User: What surface does this 84-residue minibinder cover on its target, the peptidase A2 domain of the Gag-Pol polyprotein from xenotropic MuLV-related virus?

Target: VTFLVDTGAQHSVLTQNPGPLSDKSAWVQGATGGKRYRWTTDRKVHLATGKVTHSFLHVPDCPYPLLGRDL

Starting binder: QPFNYAPLRRLLNGETLSKREQREGVREFRRNGRREIRRAFREMPGWSESLIDRKLRMIERVLKAGRPGPSDSDFPFPMKVVVE

A model of the two together, with the target as the first chain:
């Protein structure tokens, strides 16, 4: 996955084909109001420093995946 | 030789780079990182060549200074990551 690394994002985001979603969600306040998005299940993320377990917000309206402050 | 994104990620997290890290970061960016990052930007929608060039200059500037300047506080960059 090609992410935009962006410290303006509190959470990391997947947009298309996020894989399995959990029943947990988060409220996200945007410029035009807020919306609730579901978390993915835990995933293995391969970073240069090693593998980490992380879940992503599924935000289909975002133009590309974001790697935010939580990673 | 893949580009080492760790210095850029540390800068985004508010850390600063040592003089040695600055020199090595700029060297690796010029040798390989610029080309790799440009290719990744081209894969993303909404990034024109002129905007990509501006971001590449910003990335080099922050690596050379070892910290983001006032106008560089928002320097996003693409990174390919395997997610399973």
């Amino acid at each position: 996955v090609t992410f935009l690394v962006d410290t303006g994002a509190q959470h990391s985001v997947l947009t298309q084909n996020p894989g399995p979603l959990s029943d947990k969600s988060a409220w996200v306040q945007g410029a035009t109001g807020g919306k609730r998005y579901r978390w993915t299940t835990d995933r293995k993320v391969h970073l240069a420093t090693g593998k980490v377990t992380h879940s992503f917000l599924h935000v289909p309206d975002c133009p590309y995946p974001l790697l935010g402050r939580d990673l | 030789q893949p580009f080492n994104y760790a210095p850029l990620r540390r800068l985004l997290n508010g850390e600063t780079l040592s003089k040695r890290e600055q020199r090595e970061g700029v060297r690796e960016f010029r040798r390989n990182g610029r080309r790799e990052i440009r290719r990744a930007f081209r894969e993303m929608p909404g990034w024109s060549e002129s905007l990509i060039d501006r971001k590449l200059r910003m990335i080099e500037r922050v690596l050379k200074a070892g910290r983001p300047g006032p106008s560089d506080s928002d320097f996003p960059f693409p990174m390919k990551v395997v997610v399973e």

Reply: It covers the target's strand from Val1 to Val5, another around His46, and nearby loops. Binder Phe77, Met79 and Val81 pair backbones with the first strand, and binder Val82 and Glu84 with the second. All structures and binding effects here come from computation, not experiment.

User: With that binder as the baseline, what does valine in place of Glu84 do?

Reply: It is predicted to weaken binding greatly. Glu84 hydrogen-bonds to target His46 and, through its backbone, to target Lys44. Valine has no polar side chain, which may be why the variant finds no reliable placement.

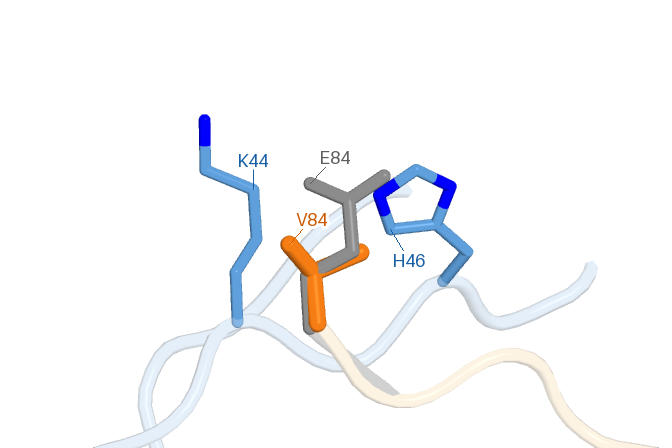
Valine in place of Glu84 near target Lys44 and His46, with the old side chain gray, the new orange and target residues blue. These views use one predicted model apiece and draw its polar contacts as dashes; the text counts only contacts that most of the models share.

User: And valine in place of Trp47, with glutamine in place of Val83?

Reply: This variant is predicted to bind far worse. Trp47 rests on target Leu4, and Val83 against target Val1, Phe3, Arg43 and Phe56. Both edits reduce nonpolar surface, so either could explain the now uncertain docking.

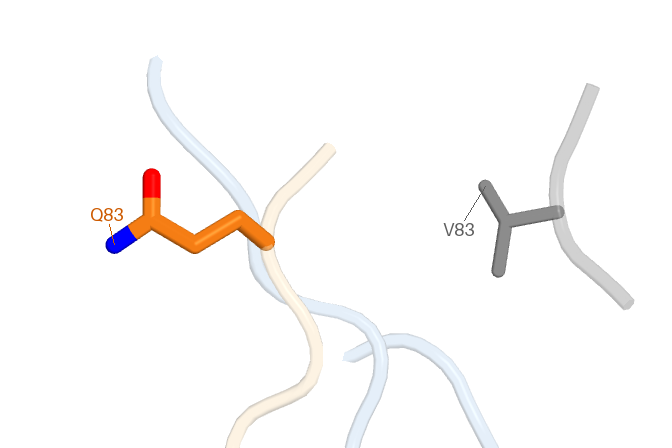
Glutamine in place of Val83, with the old binder overlaid on the new pose and no target residue close enough to draw.

User: What about phenylalanine in place of Pro45 and glutamine in place of Glu84?

Reply: Predicted binding is about unchanged, so the baseline stays. Phenylalanine keeps proline's contact with target Tyr64 and reaches target Leu4, which binder Met44 loses, perhaps an even trade. Glutamine preserves glutamate's hydrogen bonds.

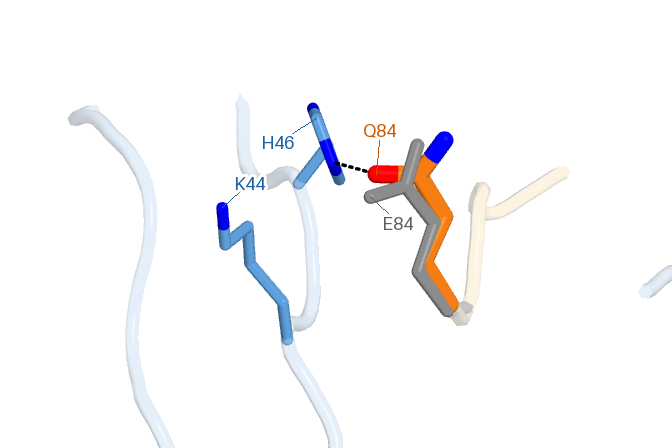
Glutamine in place of Glu84, with target Lys44 and His46.

User: How does phenylalanine in place of Trp47 fare?

Reply: It is predicted to diminish binding. Tryptophan covers target Leu4, whereas the variant's position is unclear, suggesting that a smaller aromatic ring is not enough.

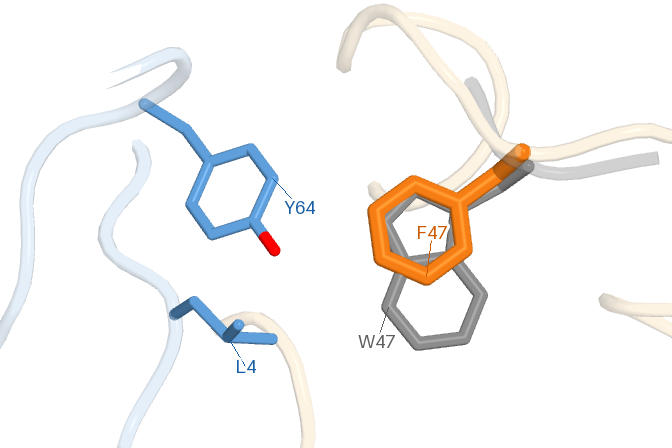
Phenylalanine in place of Trp47, with target Leu4 and Tyr64.

User: Tryptophan in place of Lys80, plus histidine in place of Glu84?

Reply: Together they are predicted to destabilize the complex severely. Lys80 only grazes target Val1 and Thr2, while Glu84 bonds to target His46. No dependable structure emerges to show whether added bulk or a disturbed bond is responsible.

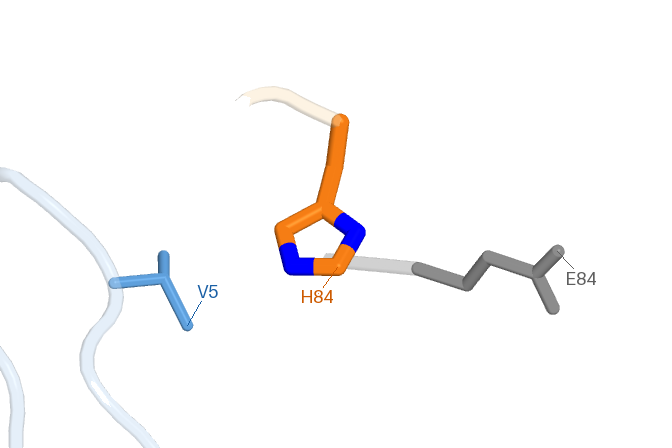
Histidine in place of Glu84, with target Val5 and the old binder overlaid on the new pose.

User: What about tyrosine in place of both Lys80 and Val81?

Reply: The pair is predicted to weaken binding sharply. Val81 sits against target Phe3 within the paired strand. Two large rings might crowd that pairing, but the new arrangement is too uncertain to tell.

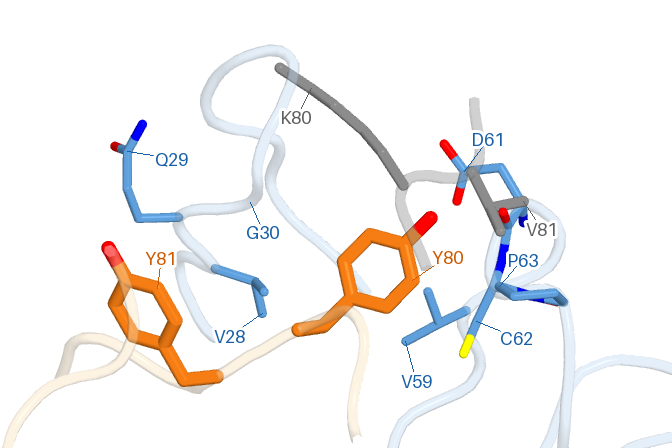
Tyrosines in place of Lys80 and Val81, with target residues including Val28 and Pro63 and the old binder overlaid on the new pose.

User: And aspartate in place of Val82, with glutamine in place of Glu84?

Reply: This variant is predicted to bind better and becomes the baseline. Both tail positions keep their backbone bonds, and Asp82 lies against target His46 as valine does, though Gln84 loses its hold on that histidine here. Aspartate may suit the basic surroundings of target Arg43 and Lys44, but it is not tested alone.

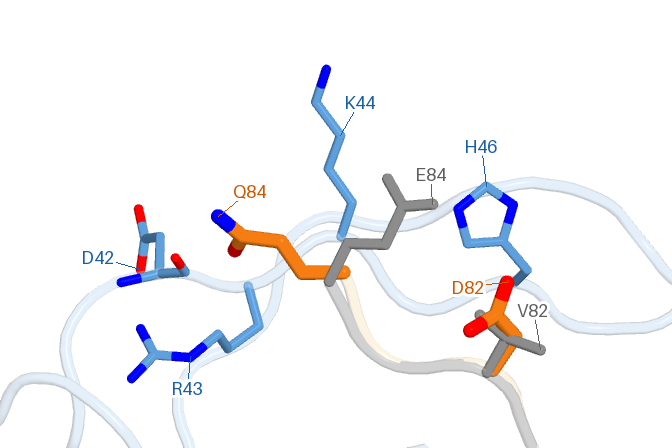
Aspartate in place of Val82 and glutamine in place of Glu84, with target Asp42, Arg43, Lys44 and His46.

User: Methionine in place of both Val81 and Asp82?

Reply: That is predicted to diminish binding greatly. The baseline residues lean on target Phe3 and His46, respectively, while the variant has no trustworthy placement. Long, flexible side chains may fit poorly where the binder passes between target strands.

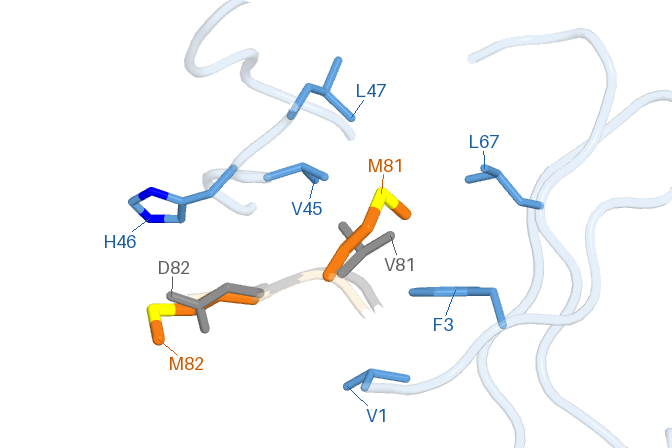
Methionines in place of Val81 and Asp82, with target residues including Val1, Phe3 and His46.

User: What of histidine in place of Glu43 and methionine in place of Pro78?

Reply: Predicted binding holds level, and neither edit is kept. Met78 settles against target Thr2, Leu4 and Tyr64, where proline makes little contact, and His43 stays peripheral. The binder shifts, however, and its Arg9 and Leu12 lose target Leu71 and Thr7, possibly cancelling the gain.

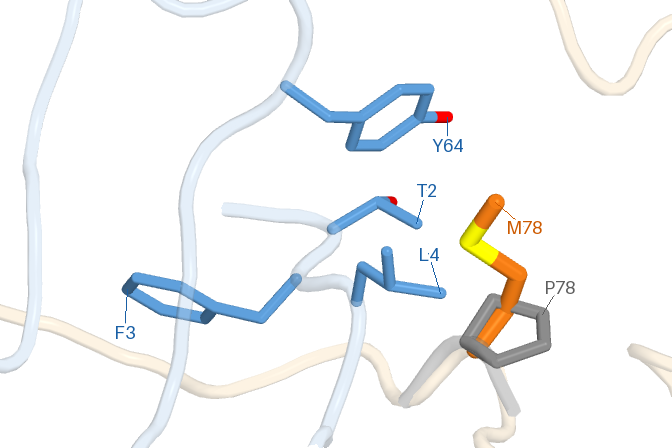
Methionine in place of Pro78, with target Thr2, Phe3, Leu4 and Tyr64.

User: Histidine in place of Leu12, with serine in place of Glu28?

Reply: These edits are predicted to stabilize the complex, and both carry forward. On the first helix, histidine retains leucine's contacts with target Val5 and Thr7 and adds target Asp6, a plausible partner for a polar ring. Binder position 28 makes no lasting contact, though its contribution cannot be excluded.

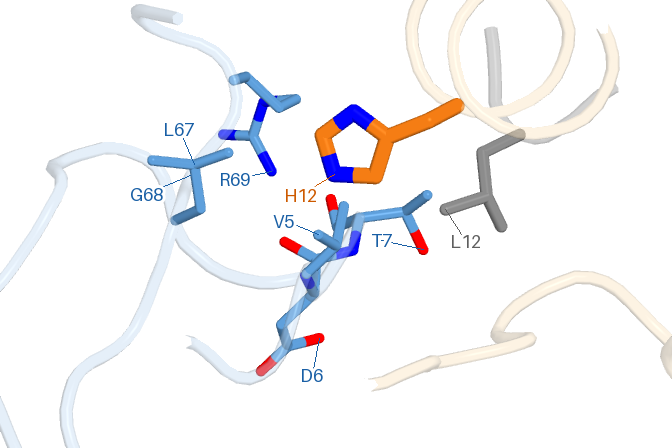
Histidine in place of Leu12, with target residues including Val5, Asp6 and Thr7.

User: How about serine in place of Pro76?

Reply: It makes little predicted difference, so proline stays. Serine keeps target Leu4 and adds target Asp6, while binder Met44 loses target Thr2 and Phe3. This loop position seems tolerant of a small polar residue.

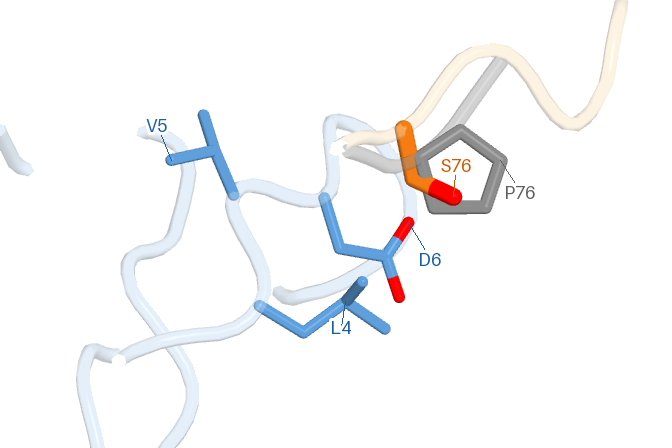
Serine in place of Pro76, with target Leu4, Val5 and Asp6.

User: Threonine in place of His12, and aspartate in place of Pro78?

Reply: The variant is predicted to bind far worse, with no convincing fit. Threonine may fall short of histidine's reach across target Val5 to Thr7, or aspartate may bring charge too near the target's nonpolar Leu4.

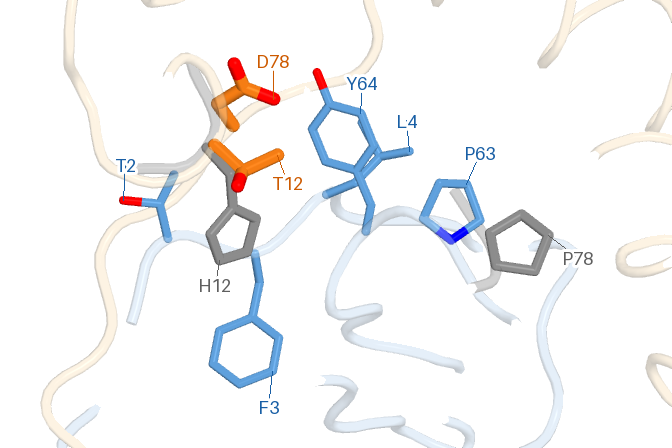
Threonine in place of His12 and aspartate in place of Pro78, with target residues including Leu4 and Tyr64 and the old binder overlaid on the new pose.

User: What does tyrosine in place of Trp47 do?

Reply: It is predicted to destabilize the complex. Tyrosine leaves tryptophan's partners, target Leu4 and Tyr64, and hydrogen-bonds to target Asp6 and the Ala9 backbone. The binder shifts and its His12 loses target Val5 and Thr7, apparently outweighing the new bonds.

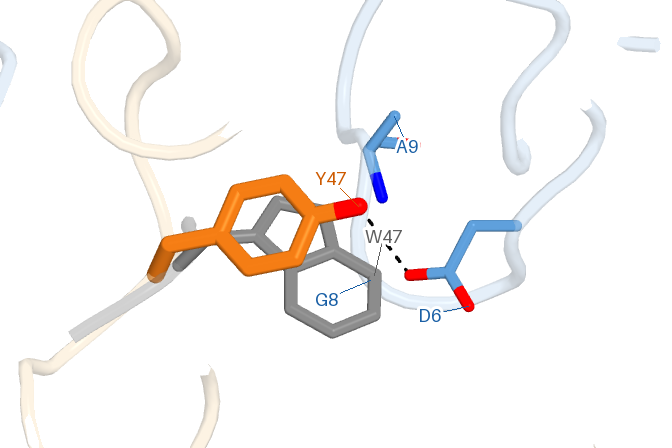
Tyrosine in place of Trp47, with target Asp6, Gly8 and Ala9 and the old binder overlaid on the new pose.

User: And threonine in place of Asp74, with serine in place of Gln84?

Reply: They are predicted to weaken binding. Threonine removes a negative charge near target Asp6, but serine lacks the bond to target His46 that Gln84 makes in the current baseline. Serine may be too short, though the two effects are not separated.

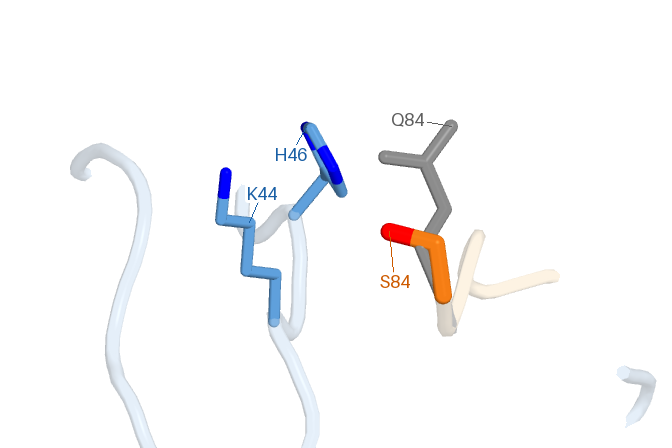
Serine in place of Gln84, with target Lys44 and His46.

User: Aspartate in place of Lys80, plus isoleucine in place of Asp82?

Reply: This combination is predicted to diminish binding steeply. One edit reverses a charge on the pairing strand, and the other removes one beside target His46. The resulting geometry is unreliable, leaving the cause open.

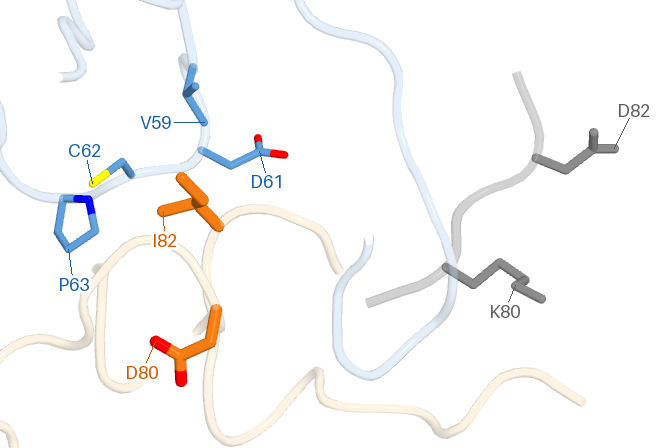
Aspartate in place of Lys80 and isoleucine in place of Asp82, with target Val59, Asp61, Cys62 and Pro63 and the old binder overlaid on the new pose.

User: What about glutamine in place of Asn13?

Reply: It is predicted to boost binding slightly and joins the baseline. Asparagine has no consistent partner, while the longer glutamine just brushes target Leu71, too little contact for a firm explanation.

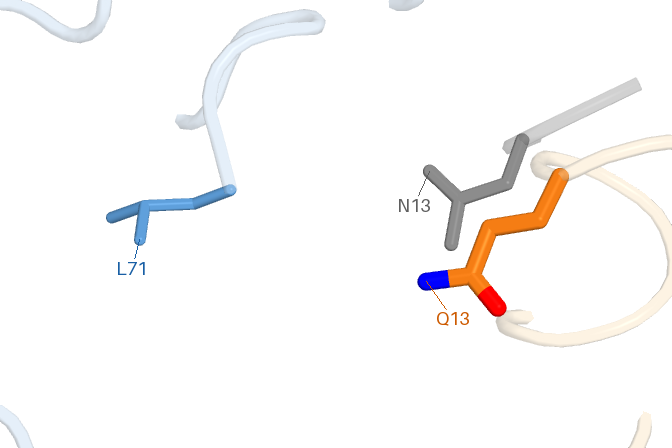
Glutamine in place of Asn13, with target Leu71.

User: And methionine in place of Arg9?

Reply: This edit is predicted to strengthen binding and is kept. In the baseline, arginine only skims target Val5, Leu47, Leu67 and Leu71. Methionine nestles against target Leu47 and Thr49, probably suiting this largely nonpolar patch better than a charge. Binder Ala6 also gains target Ala48, and binder His12 bonds to the target's Gly68 backbone.

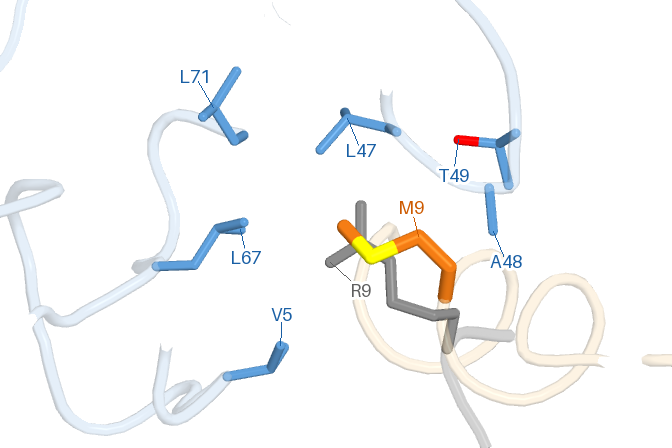
Methionine in place of Arg9, with target residues including Leu47, Ala48 and Thr49.

User: Which design comes out best overall?

Reply: The one carrying Met9, His12, Gln13, Ser28, Asp82 and Gln84, which is predicted to bind far better than the start: QPFNYAPLMRLHQGETLSKREQREGVRSFRRNGRREIRRAFREMPGWSESLIDRKLRMIERVLKAGRPGPSDSDFPFPMKVDVQ

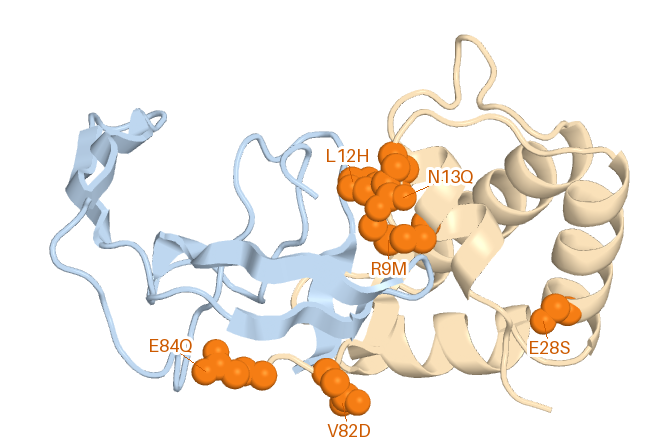
The whole final complex, with the target pale blue, the binder pale orange and side chains that differ from the start as orange spheres.

User: What does this target want from a binder?

Reply: The predictions favor backbone pairing through binder Phe77, Met79 and Val81, whose nonpolar side chains join binder Val83 in covering target Phe3 and Val5. Over target Leu4, they prefer Trp47 to smaller aromatics. The binder's first helix does best with nonpolar Met9 against target Leu47, His12 near target Thr7 and Gly68, and, more modestly, Gln13, which bonds to target Thr49 in the final complex. Beside target His46, they favor a polar tail, with Asp82 and a long hydrogen-bonding residue at 84.

They disfavor valine at binder position 84 and, on the evidence of paired edits only, bulkier residues at 80 and 81 or aspartate at 78 or 80.